# Nanobody variants against the iron-sulfur cluster assembly protein CyaY

The target was the iron-sulfur cluster assembly protein CyaY from Burkholderiales.

Target sequence: MTDLEFLNLAELLLRHVEASCDRFNDETDADIDAQRAGGMVTLSFANGSQIVLNQQKPLHEMWLAAKSGGYHFKWQEGAWTDTKGQGEMLQILSREASAQSGLSLAF

Starting nanobody, numbered sequentially rather than by an antibody scheme: QVQLQESGGGLVQPGGSLRLSCAASGDVSSIVIMGWYRQSPGKQRELVATIYSGGDAAHVYSVKGRFTISRENAKNAWYLQMNSLKPEDTGVYYCHAYLRSGRSSWGQGTQVTVSS

Predicted structure:
């Protein structure tokens, strides 16, 4: 994977996360504030908690920090897979965002 | 469980075009990420293009501007439009679906041959 390929896939993921939050806000009472700063997205929930996603270009990783802890992902077999085998990024993000919002959210 | 079926491969001259189709059946609403991969003889399968359910797509640098991945939700179908084909684009093209459950599915592949 080249840096350019990584950056393209990372940007695609972050756009998908932002679009998903817009959809949740339109369809539910989630009221998730998604703030984008370059290679980072911060999700702020009504209870004051946050989830942060950011790219780590030197490693070709996407990182996720949630209330439950931190996760690191590599692009493998068509998805962002946790480097410690804890699952796929959108699965983990959906689980954590559901817990922090009190709603059933699927990214 | 999702089943994927590719079609649209064939023999084409350099500079020509092909449109590959991937038809999905089963639990298609669970598909989050679709991708097209290709495998040239003696090489590993490589990503060509990918698309999220929201419609945003990425293409590898070597095909950017020539290939376009797209989705037709009403037909549960994904496409790879391939323009300006080159001999190095020759290979077996696979569609791949990553599901919300964490499982994935591959099609059987369709042959694309670019030769004069």
């Amino acid at each position: 994977m080249t840096d350019l390929e990584f950056l393209n896939l990372a940007e695609l993921l972050l756009r998908h996360v932002e679009a998903s939050c817009d959809r949740f806000n339109d369809e539910t009472d989630a009221d998730i504030d998604a703030q984008r700063a370059g290679g980072m997205v911060t999700l702020s929930f009504a209870n004051g908690s946050q989830i942060v996603l950011n790219q780590q270009k030197p490693l070709h990783e996407m990182w996720l920090a949630a209330k439950s802890g931190g996760y690191h992902f590599k692009w493998q077999e068509g998805a962002w897979t946790d480097t410690k085998g804890q699952g796929e990024m959108l699965q983990i993000l959906s689980r954590e965002a559901s817990a922090q919002s009190g709603l059933s959210l699927a990214f | 469980q999702v089943q994927l079926q590719e079609s649209g491969g064939g023999l084409v001259q350099p500079g020509g075009s092909l449109r590959l189709s991937c038809a999905a059946s089963g639990d298609v609403s669970s598909i989050v990420i679709m991708g097209w991969y290709r495998q040239s003889p003696g090489k590993q399968r490589e990503l060509v293009a990918t698309i999220y359910s929201g419609g945003d797509a990425a293409h590898v640098y070597s095909v950017k501007g020539r290939f376009t991945i797209s989705r037709e939700n009403a037909k549960n179908a994904w496409y790879l439009q391939m323009n300006s084909l080159k001999p190095e684009d020759t290979g077996v093209y696979y569609c791949h679906a990553y599901l919300r459950s964490g499982r994935s599915s591959w099609g059987q592949g369709t042959q694309v041959t670019v030769s004069s």

Binding was never measured, and every structure and outcome described here is a computational prediction.

## 1. V32->I + G54->S + A58->L

In the starting binder, V32 in CDR1 grazed target L90 and F107. In CDR2, G54 had no stable contact, and A58 only brushed target N8 and L12.

The predicted outcome was a gain of affinity, and this variant became the working design. I32 packed against target L90, S54 hydrogen-bonded to target H16, and L58 lay against target N8, L9 and L12, although binder L47 lost target W75. Added nonpolar contact and the new hydrogen bond may both have helped, but their shares could not be separated.

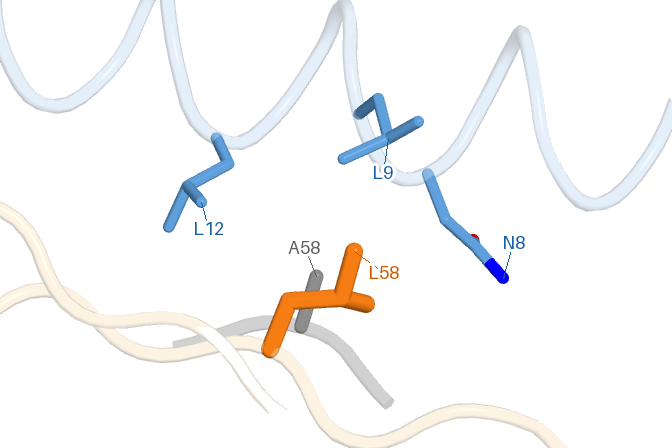
A58->L beside target N8, L9 and L12, with the old side chain gray, the new one orange and target residues blue. Dashes in these pictures mark polar contacts in a single prediction; the description keeps to bonds found in a majority of the models.

## 2. T50->F + S54->L + G102->N

Binder T50 in CDR2 lightly touched target L9 and L12, S54 hydrogen-bonded to target H16, and G102 in CDR3 grazed target Q91.

Relative to the working design, predicted affinity was greatly lowered, and the variant was dropped. No reliable pose emerged. Leucine cannot supply the serine's hydrogen bond, and phenylalanine may have crowded the helix, but no single cause could be identified.

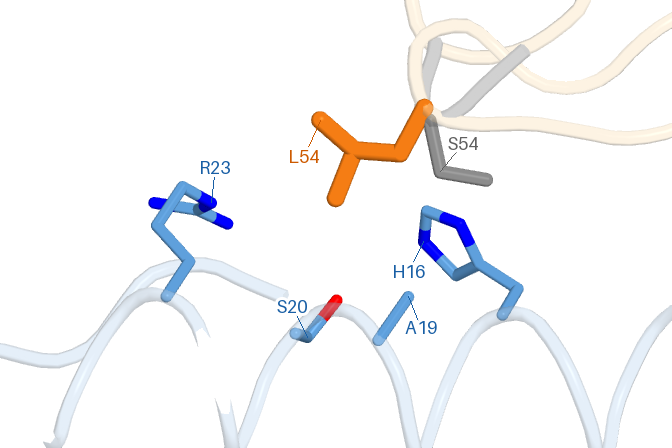
S54->L with target H16, A19, S20 and R23.

## 3. S54->Y + L58->G + R100->L

Binder S54 bonded to target H16, and L58 covered target N8, L9 and L12. R100 in CDR3 rested on target A106 and made a backbone hydrogen bond to target Q91.

For this binder, the combination was predicted to hinder binding and was not kept. The pose moved: Y54 packed on H16 without the hydrogen bond, G58 had no lasting contact, and L100 only skimmed Q91. All three positions gave up interactions, so any could have contributed.

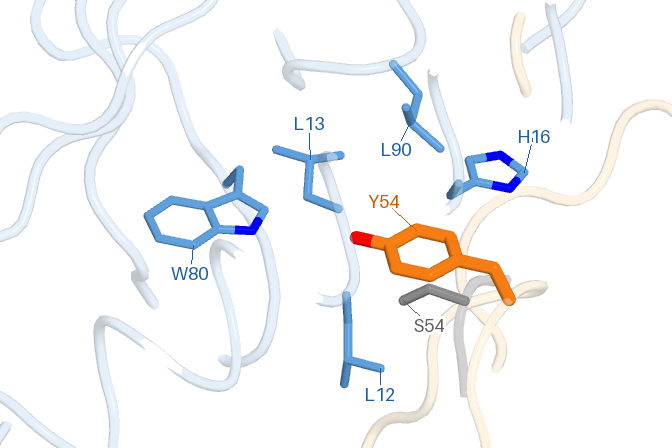
S54->Y in the superposed designs, with target L12, L13, H16, W80 and L90.

## 4. Y52->W

Binder Y52 in CDR2 sat against target L12, L13, H16 and L90, a largely nonpolar helical patch.

The computed verdict was reduced binding, so tyrosine stayed. W52 retained L12, L13 and H16 but exchanged L90 for target W75. Binder I32 also lost L90, and S54 lost its bond to H16. The larger ring probably disturbed its neighbors more than new contacts elsewhere could offset.

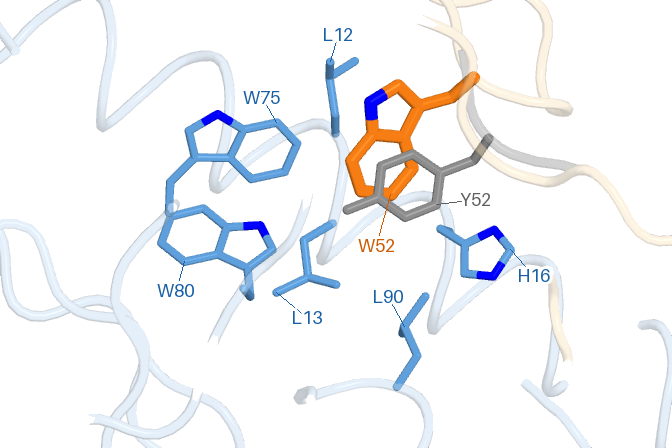
Y52->W among target L12, L13, H16, W75, W80 and L90.

## 5. S53->N

Binder S53 in CDR2 made only glancing contact with target H16.

No appreciable change in affinity was predicted, and the working design kept serine. N53 brushed target H16 and F107 without engaging either firmly, suggesting a position at the edge of the interface.

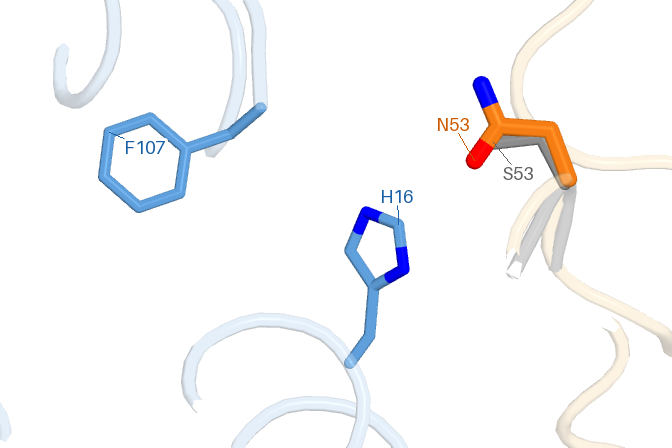
S53->N near target H16 and F107.

## 6. S53->E

This mutation put a negative charge in place of the same binder serine, which grazed target H16.

Relative to the working design, modelled affinity was essentially neither raised nor lowered, and the mutation was not adopted. E53 also only grazed H16. Elsewhere, the binder gained contacts with target E77, G78 and E88 and lost some with L13, A79 and L90, changes that may have balanced out.

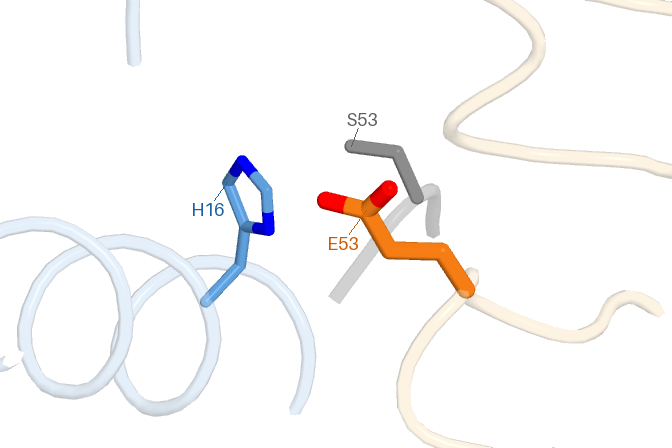
S53->E next to target H16.

## 7. Y52->R

The aromatic ring of binder Y52 contacted target L12, L13, H16 and L90.

For this binder, arginine was predicted to hinder binding severely and was rejected. The binder changed position, leaving R52 against target L12 and R15, while S54 lost its bond to H16 and L58 lost target L9. A flexible, charged side chain was probably a poor substitute for a ring among leucines, especially with another arginine nearby.

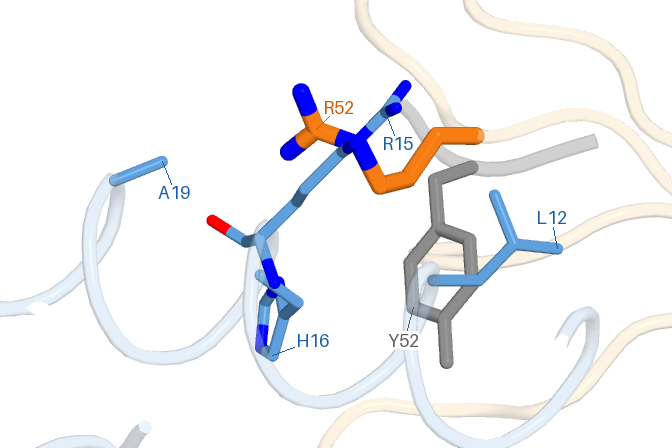
Y52->R in the superposed designs, with target L12, R15, H16 and A19.

## 8. T50->A + Y52->F + G102->N

Binder T50 skimmed target L9 and L12, Y52 occupied the patch of target L12, L13, H16 and L90, and G102 brushed target Q91.

The computed verdict was greatly reduced binding, and the working design stood. In an altered pose, A50 packed on L12, F52 on L12 and target R15, and N102 only grazed the region around Q91. Binder S54 no longer bonded to H16. The tyrosine hydroxyl may have mattered, but the accompanying mutations left that unproven.

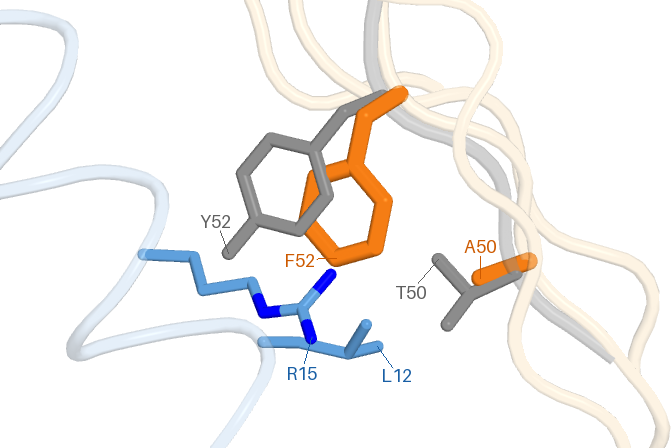
Y52->F and T50->A in the superposed designs, with target L12 and R15.

## 9. T50->N + S53->R + Y98->F

Binder T50 lay loosely against target L9 and L12, and S53 against target H16. Y98 in CDR3 packed on target A79 and E88.

The predicted outcome was a large loss of affinity, and the variant was discarded. Its pose was too uncertain for contacts to be assigned. A polar amide might sit poorly beside the target leucines, but the other two mutations could equally have been responsible.

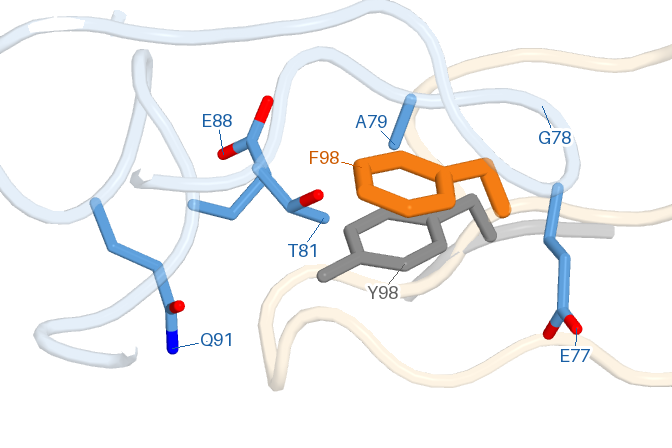
Y98->F in the superposed designs, with target E77, G78, A79, T81, E88 and Q91.

## 10. S54->R

The small hydroxyl side chain of binder S54 hydrogen-bonded to target H16.

Relative to the working design, predicted affinity was lowered, so serine remained. R54 came close to target R23, the pose shifted, and binder Y52 lost target L12 and L13. Repulsion between the two arginines probably compounded the loss of the hydrogen bond.

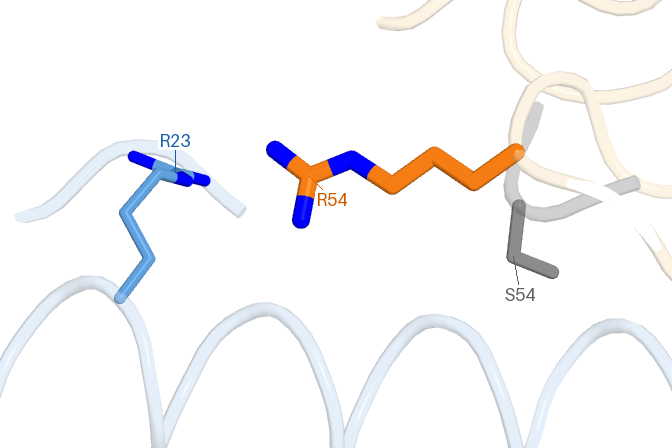
S54->R in the superposed designs, with target R23.

## 11. H96->R

Binder H96, at the base of CDR3, lightly touched the target loop residues E77 and G78.

For this binder, the mutation was predicted to hinder binding strongly and was not retained. No dependable pose was obtained, despite the apparent opportunity to pair arginine with E77. The long side chain may not have fitted, though the original light contacts did not explain so large an effect.

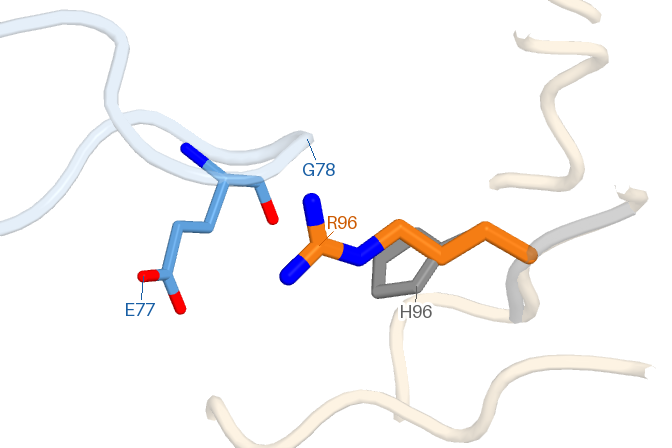
H96->R in the superposed designs, with target E77 and G78.

## 12. Y98->T

The bulky ring of binder Y98 rested against target A79 and E88.

The computed verdict was improved binding, and the variant became the working design. T98 hydrogen-bonded to the backbone of target G78, while binder R100 lost its backbone bond to target Q91. A short hydroxyl side chain apparently suited this loop, where glycine leaves the backbone accessible, better than a ring did.

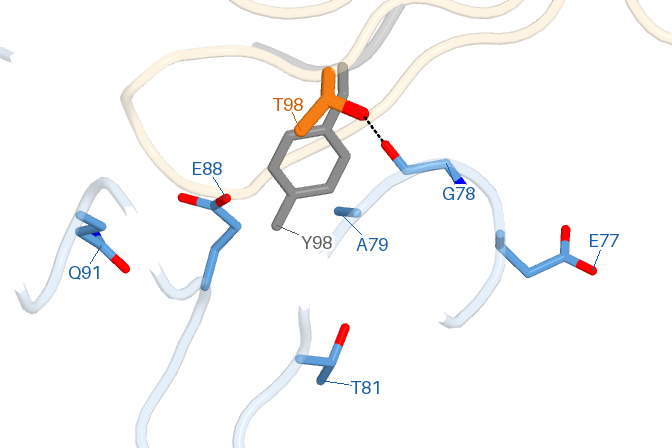
Y98->T with target E77, G78, A79, T81, E88 and Q91.

## 13. S101->R

Binder S101 in CDR3 made a backbone hydrogen bond to target Q91.

A large loss of affinity was predicted, and serine was kept. The variant had no trustworthy pose. A backbone bond does not itself require serine, so the bulk or charge of arginine may have kept the loop from settling against the target.

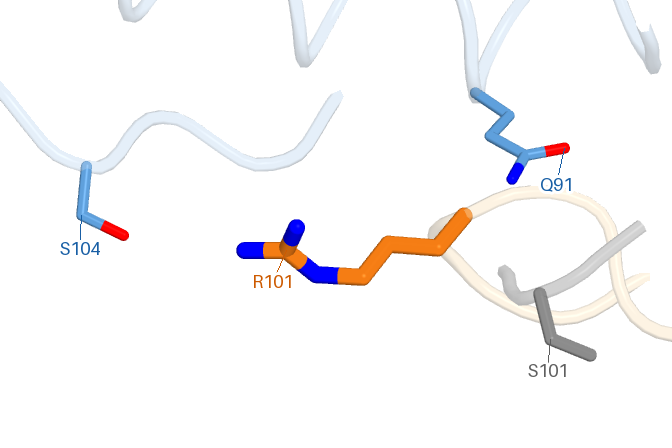
S101->R near target Q91 and S104.

## 14. I32->P + Y52->L + S54->Y

Binder I32 packed on target L90, Y52 on target L12, L13, H16 and L90, and S54 both touched and hydrogen-bonded to H16.

Relative to the working design, modelled affinity was sharply lowered, and the variant was set aside. The binder moved, placing P32 on H16, L52 on L12 alone and Y54 on target A19. Binder D56 gained a salt bridge to target R15, but the hydrogen bonds to target G78 and Q91 disappeared. Together, the mutations probably dismantled the fit around H16 and L90.

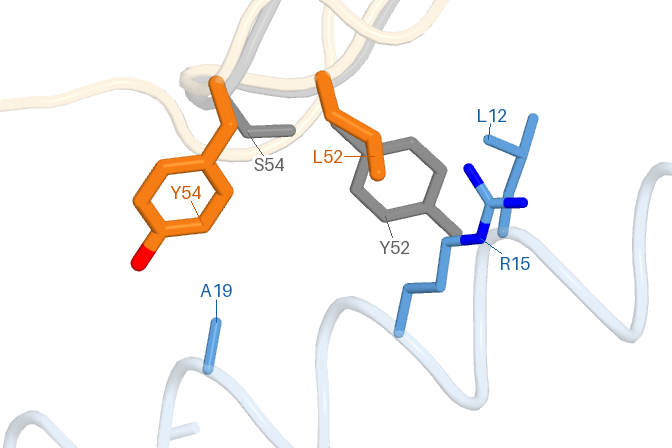
Y52->L and S54->Y in the superposed designs, with target L12, R15 and A19.

## 15. L58->F

Binder L58 lay against target N8, L9 and L12 on one face of a helix.

For this binder, phenylalanine was predicted to hinder binding greatly, so leucine stayed. F58 kept N8 and L9 but lost L12, which binder D56 now touched. A flat, rigid ring may have fitted the helix less well than branched leucine, although this modest contact change did not fully explain the size of the loss.

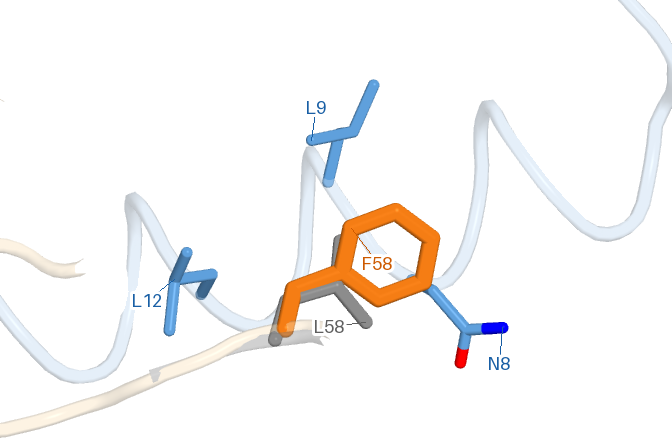
L58->F against target N8, L9 and L12.

## 16. T50->V + L58->G + G102->K

Binder T50 grazed target L9 and L12, L58 packed on target N8, L9 and L12, and G102 skimmed target E88 and Q91.

The computed verdict was much reduced binding, and none of the mutations was carried forward. V50 made only faint contacts, and G58 merely brushed L12. K102 lay against target G87 and E88, while binder S101 lost its bond to Q91. Removal of the leucine was a plausible contributor but was not tested alone.

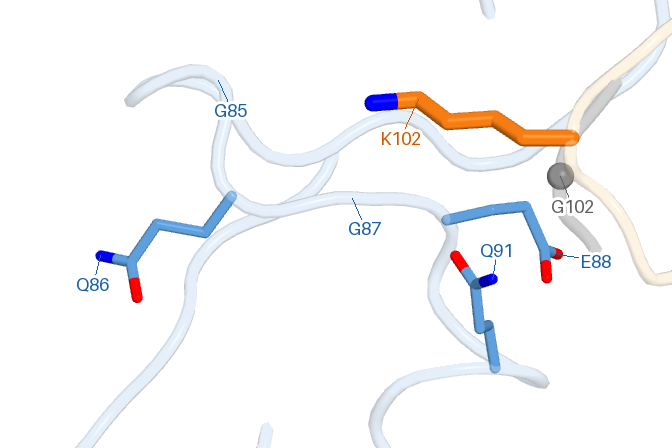
G102->K with target G85, Q86, G87, E88 and Q91.

## 17. I33->L

Binder I33 in CDR1 made only marginal contact with target G78, A79 and E88.

The predicted outcome was a gain of affinity, and the variant became the working design. L33 packed on target W75 and G78, while binder Y37 gained contact with target E77 and D56 with target R15. Leucine branches farther from the backbone than isoleucine, which probably brought its nonpolar end against the tryptophan.

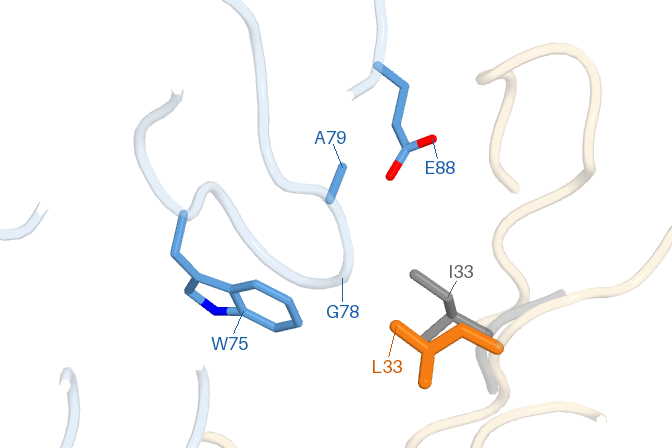
I33->L with target W75, G78, A79 and E88.

## 18. L33->S

Binder L33 rested on target W75, in a strand, and on G78 in the adjoining loop.

Relative to the working design, predicted affinity was lowered, and leucine was retained. S33 only grazed G78. Binder H96 and R100 gained hydrogen bonds to the target backbone, but Y37 lost target E77, R100 lost its packing on target A106, and S101 lost its bond to target Q91. Serine was probably too short and polar to cover W75.

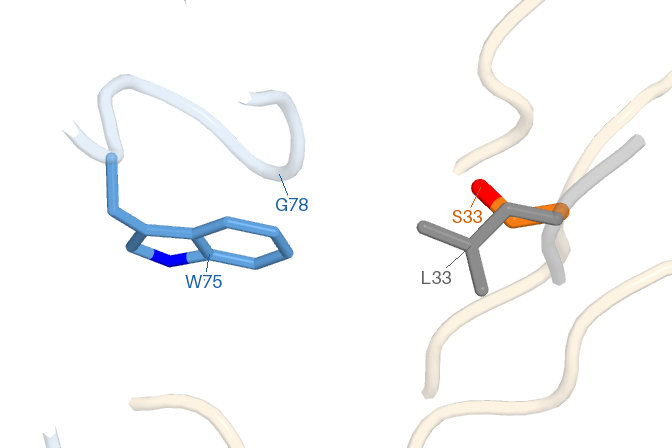
L33->S near target W75 and G78.

## Final design and target preferences

The best design was variant 17, carrying V32->I + I33->L + G54->S + A58->L + Y98->T. Its predicted binding was far better than that of the starting nanobody, and its interface was modelled with confidence.

Final sequence: QVQLQESGGGLVQPGGSLRLSCAASGDVSSIILMGWYRQSPGKQRELVATIYSSGDALHVYSVKGRFTISRENAKNAWYLQMNSLKPEDTGVYYCHATLRSGRSSWGQGTQVTVSS

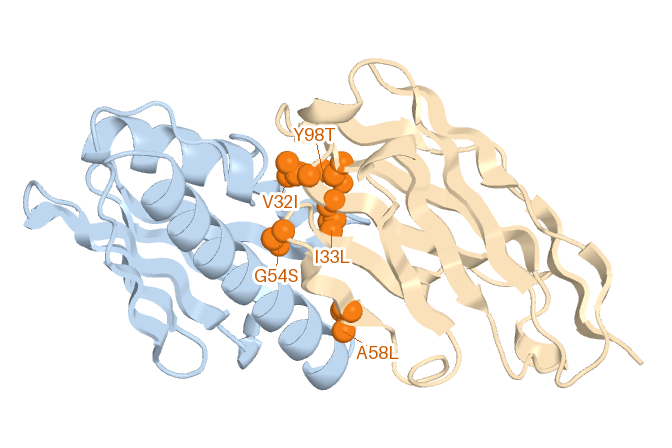
The whole final complex, with the target pale blue, the binder pale orange and side chains that differ from the start as orange spheres.

The predictions favored closely fitted nonpolar contact with the target's helices. Binder position 52 preferred tyrosine against target L12, L13, H16 and L90, and position 58 preferred leucine against target N8, L9 and L12. Larger aromatic rings were disfavored at both. Isoleucine at binder position 32 covered target L90, and serine at 54 bonded to target H16, though both were introduced only as part of a group.

At the target's strand and loop, the predictions favored leucine at binder position 33 against W75 and a short hydroxyl side chain, threonine, at 98 to bond with the G78 backbone. Binder Y37 also bonded to that backbone, while R100 and S101 held target A106 and Q91.

Binder position 53 tolerated asparagine or glutamate. Arginine was disfavored at binder positions 52, 54, 96 and 101, and even the retained R100 lay close to the like charge of target R23. Every variant that altered binder T50 or G102 was predicted to bind far worse, so the results supported leaving them unchanged, although neither was tested alone.